Scientist: What is the starting design, and how does it sit on the target?

Colleague: It is a nanobody against CcmA, a bacterial cell shape determination protein. The structures and outcomes here all come from computation, with no experimental test behind them.

Scientist: The target sequence is: MAKNEVVPQINEVNRIAGGTELRGTLITTSDIRIDGFFEGKIQTRGKVVIGENAQFIGDLFCGSADIWGKMEGNLVTGHQAGFKSKAKFEGALQCNRISIEEGAHFNGTCRMITEAEYAEMIEKYNSSARKTK

The starting nanobody, numbered sequentially rather than by an antibody scheme, is: EVQLVESGGGLVQAGGFLRLSCELRGSTFRASTMAWFRQAPGKEREFVAGMNLETDYAEFVKGRFTISRDNAKSTVYLQMSSLKPEDTAIYFCARWQFSVLSTDEEDYDYWGRGTQVTVSS

Predicted complex (target, then binder):
Amino acid sequence: MAKNEVVPQINEVNRIAGGTELRGTLITTSDIRIDGFFEGKIQTRGKVVIGENAQFIGDLFCGSADIWGKMEGNLVTGHQAGFKSKAKFEGALQCNRISIEEGAHFNGTCRMITEAEYAEMIEKYNSSARKTK
Amino acid sequence: EVQLVESGGGLVQAGGFLRLSCELRGSTFRASTMAWFRQAPGKEREFVAGMNLETDYAEFVKGRFTISRDNAKSTVYLQMSSLKPEDTAIYFCARWQFSVLSTDEEDYDYWGRGTQVTVSS
Repeated sequence: MAKNEVVPQINEVNRIAGGTELRGTLITTSDIRIDGFFEGKIQTRGKVVIGENAQFIGDLFCGSADIWGKMEGNLVTGHQAGFKSKAKFEGALQCNRISIEEGAHFNGTCRMITEAEYAEMIEKYNSSARKTK
Repeated sequence: EVQLVESGGGLVQAGGFLRLSCELRGSTFRASTMAWFRQAPGKEREFVAGMNLETDYAEFVKGRFTISRDNAKSTVYLQMSSLKPEDTAIYFCARWQFSVLSTDEEDYDYWGRGTQVTVSS
């Protein structure tokens, strides 16, 4: 009897629709599109898009990011972070490559990191899980 | 330039109370993890309480200390009650830019200068 092999879906995307408010932690390997409100922690190897009418607050670790809307907090990318002309960013950016379109609001700090540093930051972030006695 | 400005320490009798304050300047407060550590003479620095969207307390202060914050003032507080002589220590405010609670002092990127709390018997 032959085993059935599951073929990954080509365009797997986790999408937070407009009008949605979500607070928590999202850990995935897929791309993510946020068109609503998200507060918390996201970790993915994929690309994250913060839509023009969306807001993200918290920690975002991803392969690459495109910010069209509002973000406050920490953005850490292994590759590119892009800020479109209507983006409003406040916080800290650590990325391998950066692109900022004319008109974007960027209020904060930026540190350029290597892919190796990105991997180290993820390890530290994950290993810093809360410890209680 | 990130700075932590502490206040509220002092001398108090056992059973008393104090409120410590720590203001974060020069960085995003709401998405940060704020924590209090303490160091008694001759001892290692130890976690007391921490906060982001969640809170955590060291077992030895549960029920006596309360951590809270005011986002508008970029300030975290430690309300200390039922104080004991063994609570005597230098209390440090610490901040980590990420929203992950940690009891490991090495995870924190900025530290205040500390404020002395002395509890007499």

Colleague: The binder's CDR3 lies across target strands and a helix. Its F98 rests on target D59, F61, N74, V76, M121 and Y125, flanked by backbone hydrogen bonds from Q97 to target N74 and from S99 to target K41 and D59. Binder W96, V100 and D107 meet the helix around S128. In CDR1, T28 touches target E72 and R30 forms a salt bridge with target E39, which CDR2's L53 also contacts.

Scientist: What does A31S in CDR1 do?

Colleague: The predicted effect is positive. Alanine only grazes the target, whereas serine settles against target E72, perhaps because a small polar group suits that acidic neighbor. Binder R30 and L53 also draw near target R23, while F98 and S99 give up some contacts. This mutant becomes the parent.

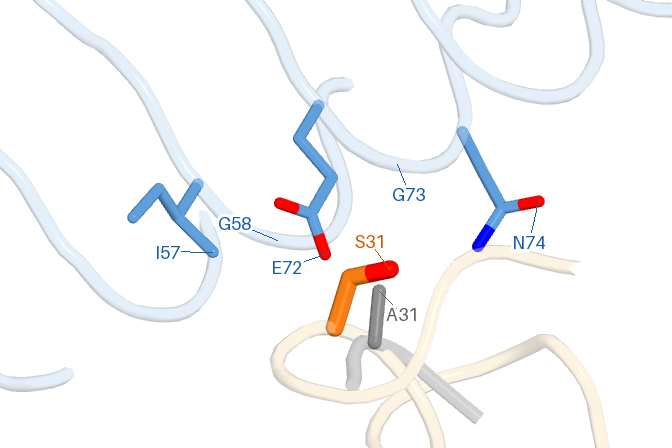
A31S near target I57, G58, E72, G73 and N74, with the old side chain gray, the new one orange and target residues blue. In every panel, a dashed line is a polar contact in that particular model; the description keeps to bonds found in a majority of the models.

Scientist: And L101I in CDR3?

Colleague: It also has a positive predicted effect. Leucine leans on target T132 in the helix, and isoleucine makes a backbone hydrogen bond to it. Elsewhere, binder S31 gains a hydrogen bond to target E72, and Q97 packs against target N74. Branching near the backbone may help position the loop. The parent now carries both changes.

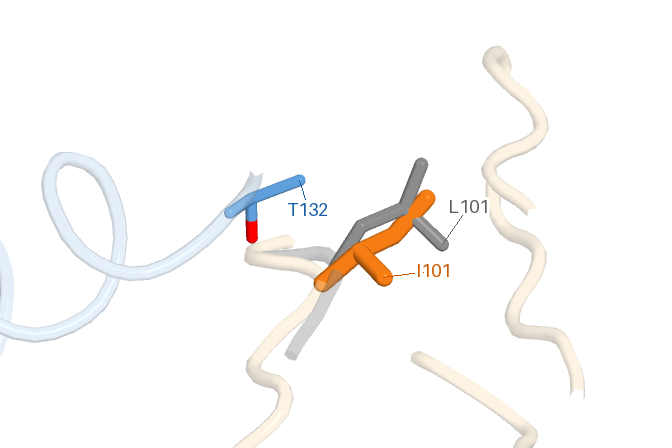
L101I beside target T132.

Scientist: How does Q97F in CDR3 fare?

Colleague: Its predicted effect is negative. The ring spreads over target G73, N74, G91 and A92, but the backbone hydrogen bond to N74 disappears. The added surface apparently cannot make up for that polar link, so glutamine stays.

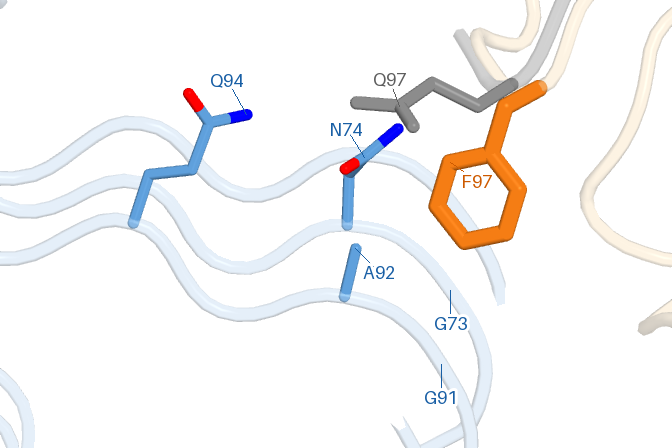
Q97F with target G73, N74, G91, A92 and Q94.

Scientist: What about L53W in CDR2?

Colleague: The prediction is neutral. Tryptophan keeps leucine's contact with target E39 and trades R23 for G24 and G40, while binder Q97 stops packing on target N74. The extra bulk seems only to redistribute contacts, and the parent keeps leucine.

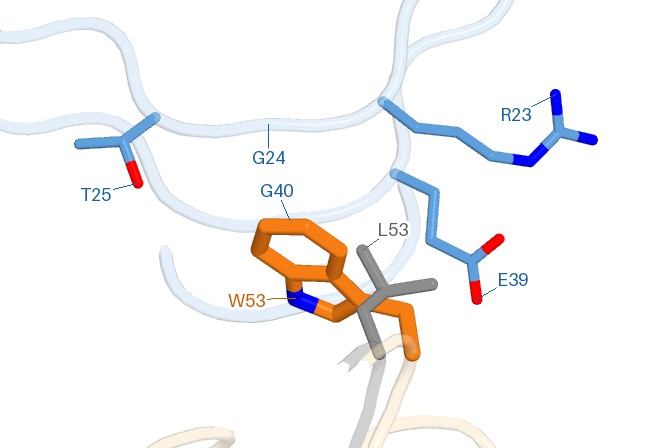
L53W with target R23, G24, E39 and G40.

Scientist: What happens with Q97L?

Colleague: The predicted effect is strongly negative. Glutamine sits against target N74 with a backbone hydrogen bond, but the leucine mutant has no reliable placement, so its contacts cannot be read. Both hydrophobic replacements fall short, suggesting that this spot prefers a polar side chain.

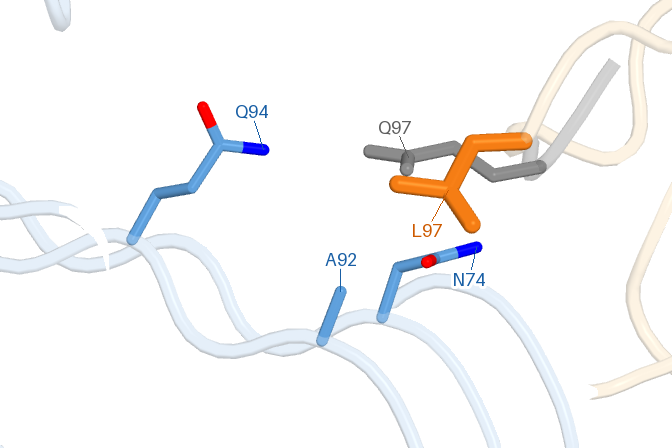
Q97L near target N74, A92 and Q94.

Scientist: And R30N in CDR1?

Colleague: Here too the predicted effect is strongly negative. Arginine pairs with target E39, lies against I57 and makes a backbone hydrogen bond to E72, despite the like charge of target R23 nearby. With asparagine, the binding position becomes uncertain. A short, uncharged side chain cannot replace the salt bridge, which probably matters more than that repulsion.

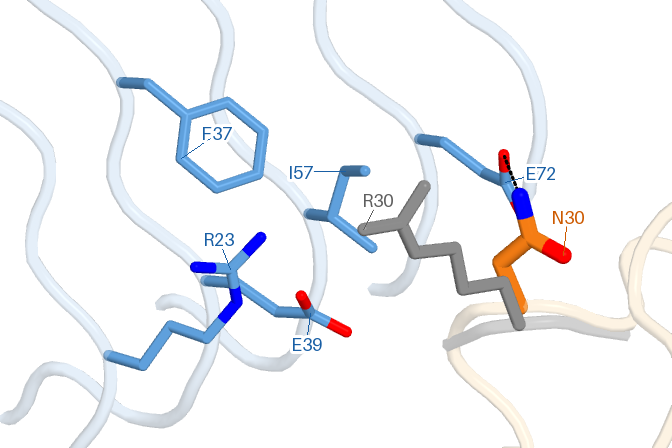
R30N among target R23, F37, E39, I57 and E72.

Scientist: What does T28V do in the same loop?

Colleague: It comes out neutral in the predictions. Valine has nearly threonine's shape and touches the same target residues, E72 and E90. The hydroxyl therefore looks dispensable, though the parent retains it.

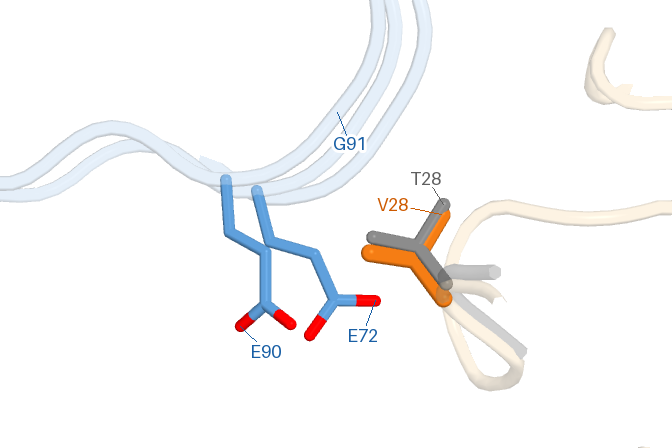
T28V beside target E72 and E90.

Scientist: How about F98I in CDR3?

Colleague: That has a negative predicted effect. In the parent, phenylalanine covers target D59, F61, N74 and Y125, while isoleucine reaches only Y125. Binder Q97 also loses its backbone hydrogen bond to target N74 and now touches A92. A smaller, branched side chain seems unable to span the strands and helix.

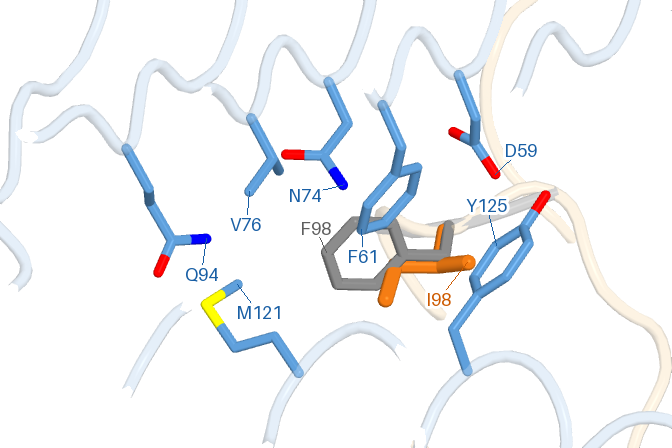
F98I with target D59, F61, N74, V76, M121 and Y125.

Scientist: And Q97N?

Colleague: The predicted effect is neutral. Asparagine preserves the backbone hydrogen bond to target N74 and makes a further hydrogen bond there in place of glutamine's packing. Either amide serves, which supports the idea that polarity matters more than length here. The parent keeps Q97.

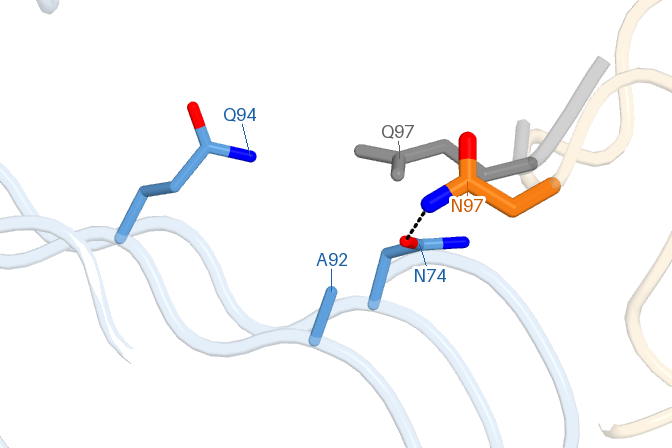
Q97N near target N74, A92 and Q94.

Scientist: What comes of D107N in CDR3?

Colleague: Neither a positive nor a negative effect is predicted. Aspartate hydrogen-bonds to target S128, whereas asparagine only brushes K124 and S128. That bond and the negative charge appear to contribute little, and the change is not kept.

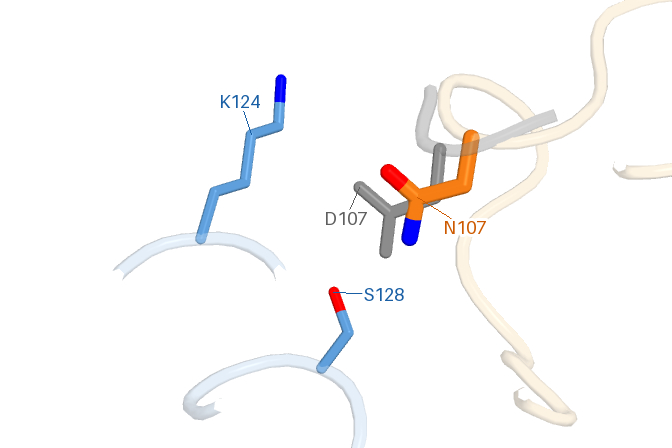
D107N beside target K124 and S128.

Scientist: What about S99R in that loop?

Colleague: The predicted effect is negative. Arginine retains serine's backbone hydrogen bond to target D59, packs along E39, G40, K41, G58 and D59, and adds a salt bridge to E39. These gains do not explain the result. It may crowd the site or compete with binder R30 for target E39.

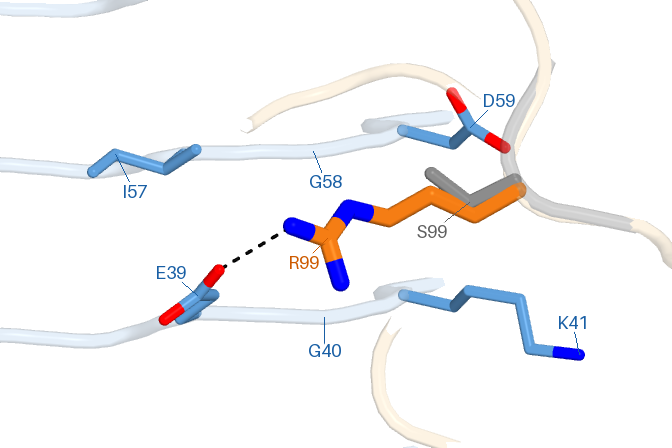
S99R with target E39, G40, K41, G58 and D59.

Scientist: What if S31A restores the original alanine?

Colleague: Reverting gives a negative predicted effect. Serine now holds target E72 through packing and both backbone and side-chain hydrogen bonds, while alanine merely skims the area. This agrees with the earlier comparison and points to the hydroxyl as useful, so serine stays.

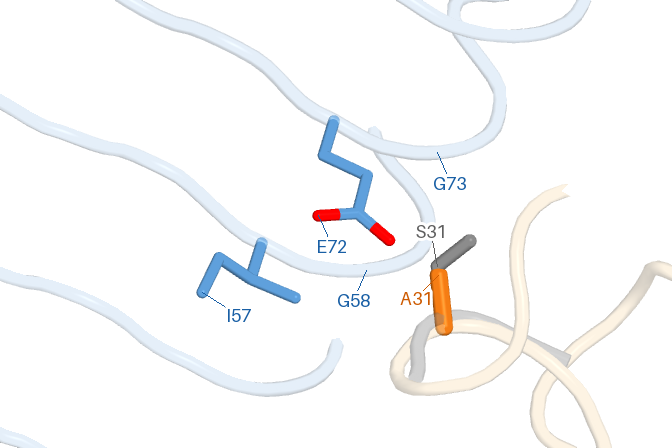
S31A near target I57, G58, E72 and G73.

Scientist: And S31P?

Colleague: Its predicted effect is strongly negative, and no dependable arrangement of the complex emerges. Proline lacks both the hydroxyl and the backbone NH that serine can offer target E72. It also restricts the loop's shape, which may be why it does worse than alanine.

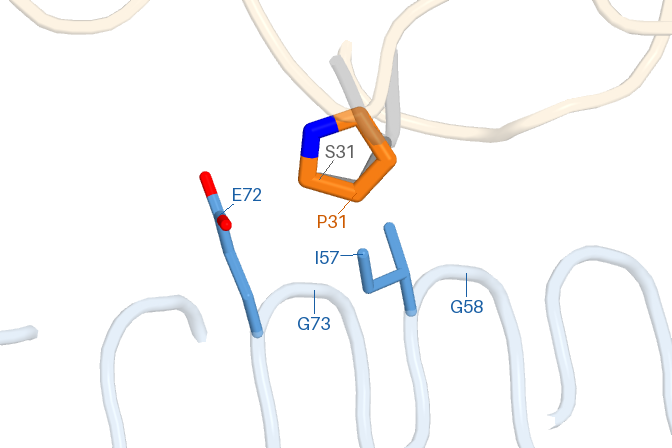
S31P near target I57, G58, E72 and G73.

Scientist: How does F98W fare?

Colleague: The predicted effect is positive. Tryptophan keeps phenylalanine's contacts with target D59, F61, N74 and Y125, and also reaches V76 and M121, which phenylalanine touches in the starting design but not in the parent. The larger ring probably fills the space between strands and helix better. Binder D107 loses its hydrogen bond to target S128, consistent with that bond being expendable. This mutant is the new parent.

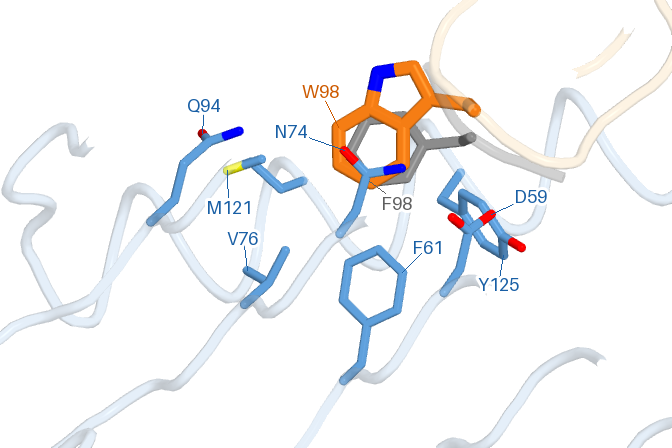
F98W with target D59, F61, N74, V76, M121 and Y125.

Scientist: From there, what does W98L do?

Colleague: It has a strongly negative predicted effect. Of tryptophan's broad footprint, leucine retains only target N74, and binder Q97 picks up a contact with target A92. As with isoleucine, being hydrophobic seems insufficient without a wide, flat ring.

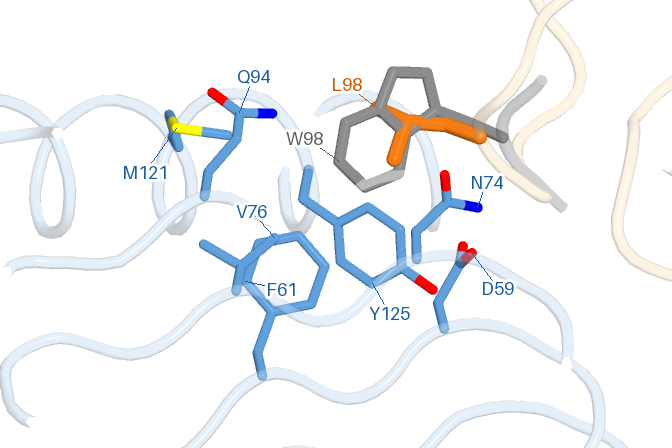
W98L with target D59, F61, N74, V76, M121 and Y125.

Scientist: And N52E in CDR2?

Colleague: The predicted outcome is neutral. Asparagine has no consistent contact, and glutamate forms a salt bridge with target K41. Such a pair may gain little over each charge interacting with water, so the parent keeps N52.

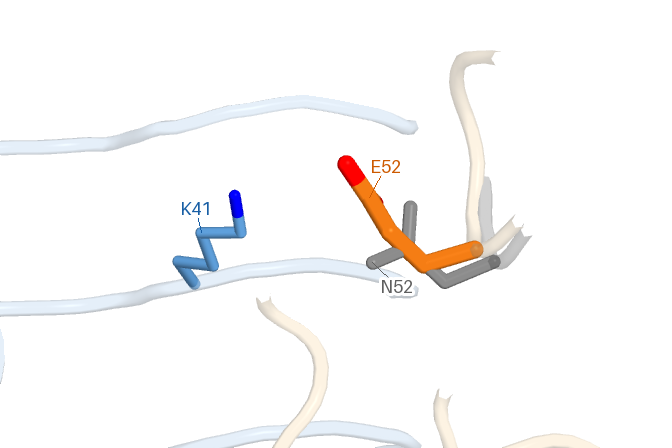
N52E beside target K41.

Scientist: What about W98T?

Colleague: The effect is predicted to be negative. Threonine hydrogen-bonds to target D59 but gives up all of tryptophan's packing. Binder S99 gains contact with target K41, while Q97 loses its hydrogen bonds to target N74. A small polar group apparently cannot replace the ring, though the contacts do not establish why it suffers less than leucine.

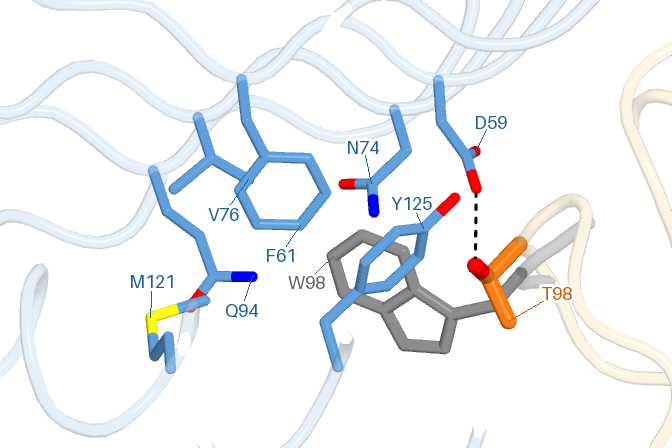
W98T with target D59, F61, N74, V76, M121 and Y125.

Scientist: Which design is best overall?

Colleague: The one carrying A31S, L101I and F98W. Against the start, the predicted effect is strongly positive, and the interface is modelled with confidence. Its sequence is: EVQLVESGGGLVQAGGFLRLSCELRGSTFRSSTMAWFRQAPGKEREFVAGMNLETDYAEFVKGRFTISRDNAKSTVYLQMSSLKPEDTAIYFCARWQWSVISTDEEDYDYWGRGTQVTVSS

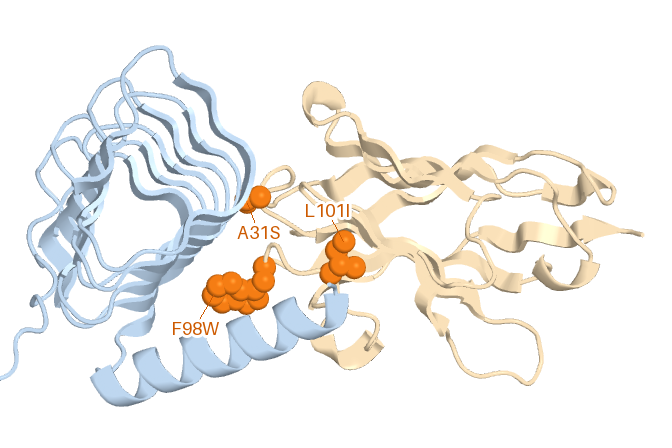
The final complex, with the target pale blue, the binder pale orange and side chains that differ from the start as orange spheres.

Scientist: So what does this target want from a binder?

Colleague: The predictions favor a large aromatic at binder position 98, preferably tryptophan, bridging target F61 and V76 on the strands to M121 and Y125 on the helix. Around it, they favor an amide at 97 facing target N74, serine over arginine at 99, and isoleucine at 101 against target T132. CDR1 does best with R30 paired to target E39, which framework R69 also reaches in the final design, and S31 hydrogen-bonded to target E72.

The changes at binder positions 28, 52, 53 and 107 make little predicted difference. The ones to avoid are hydrophobic residues at 97, smaller nonaromatic residues at 98, proline at 31 and losing the arginine at 30. An extra salt bridge or more contact does not by itself improve the prediction.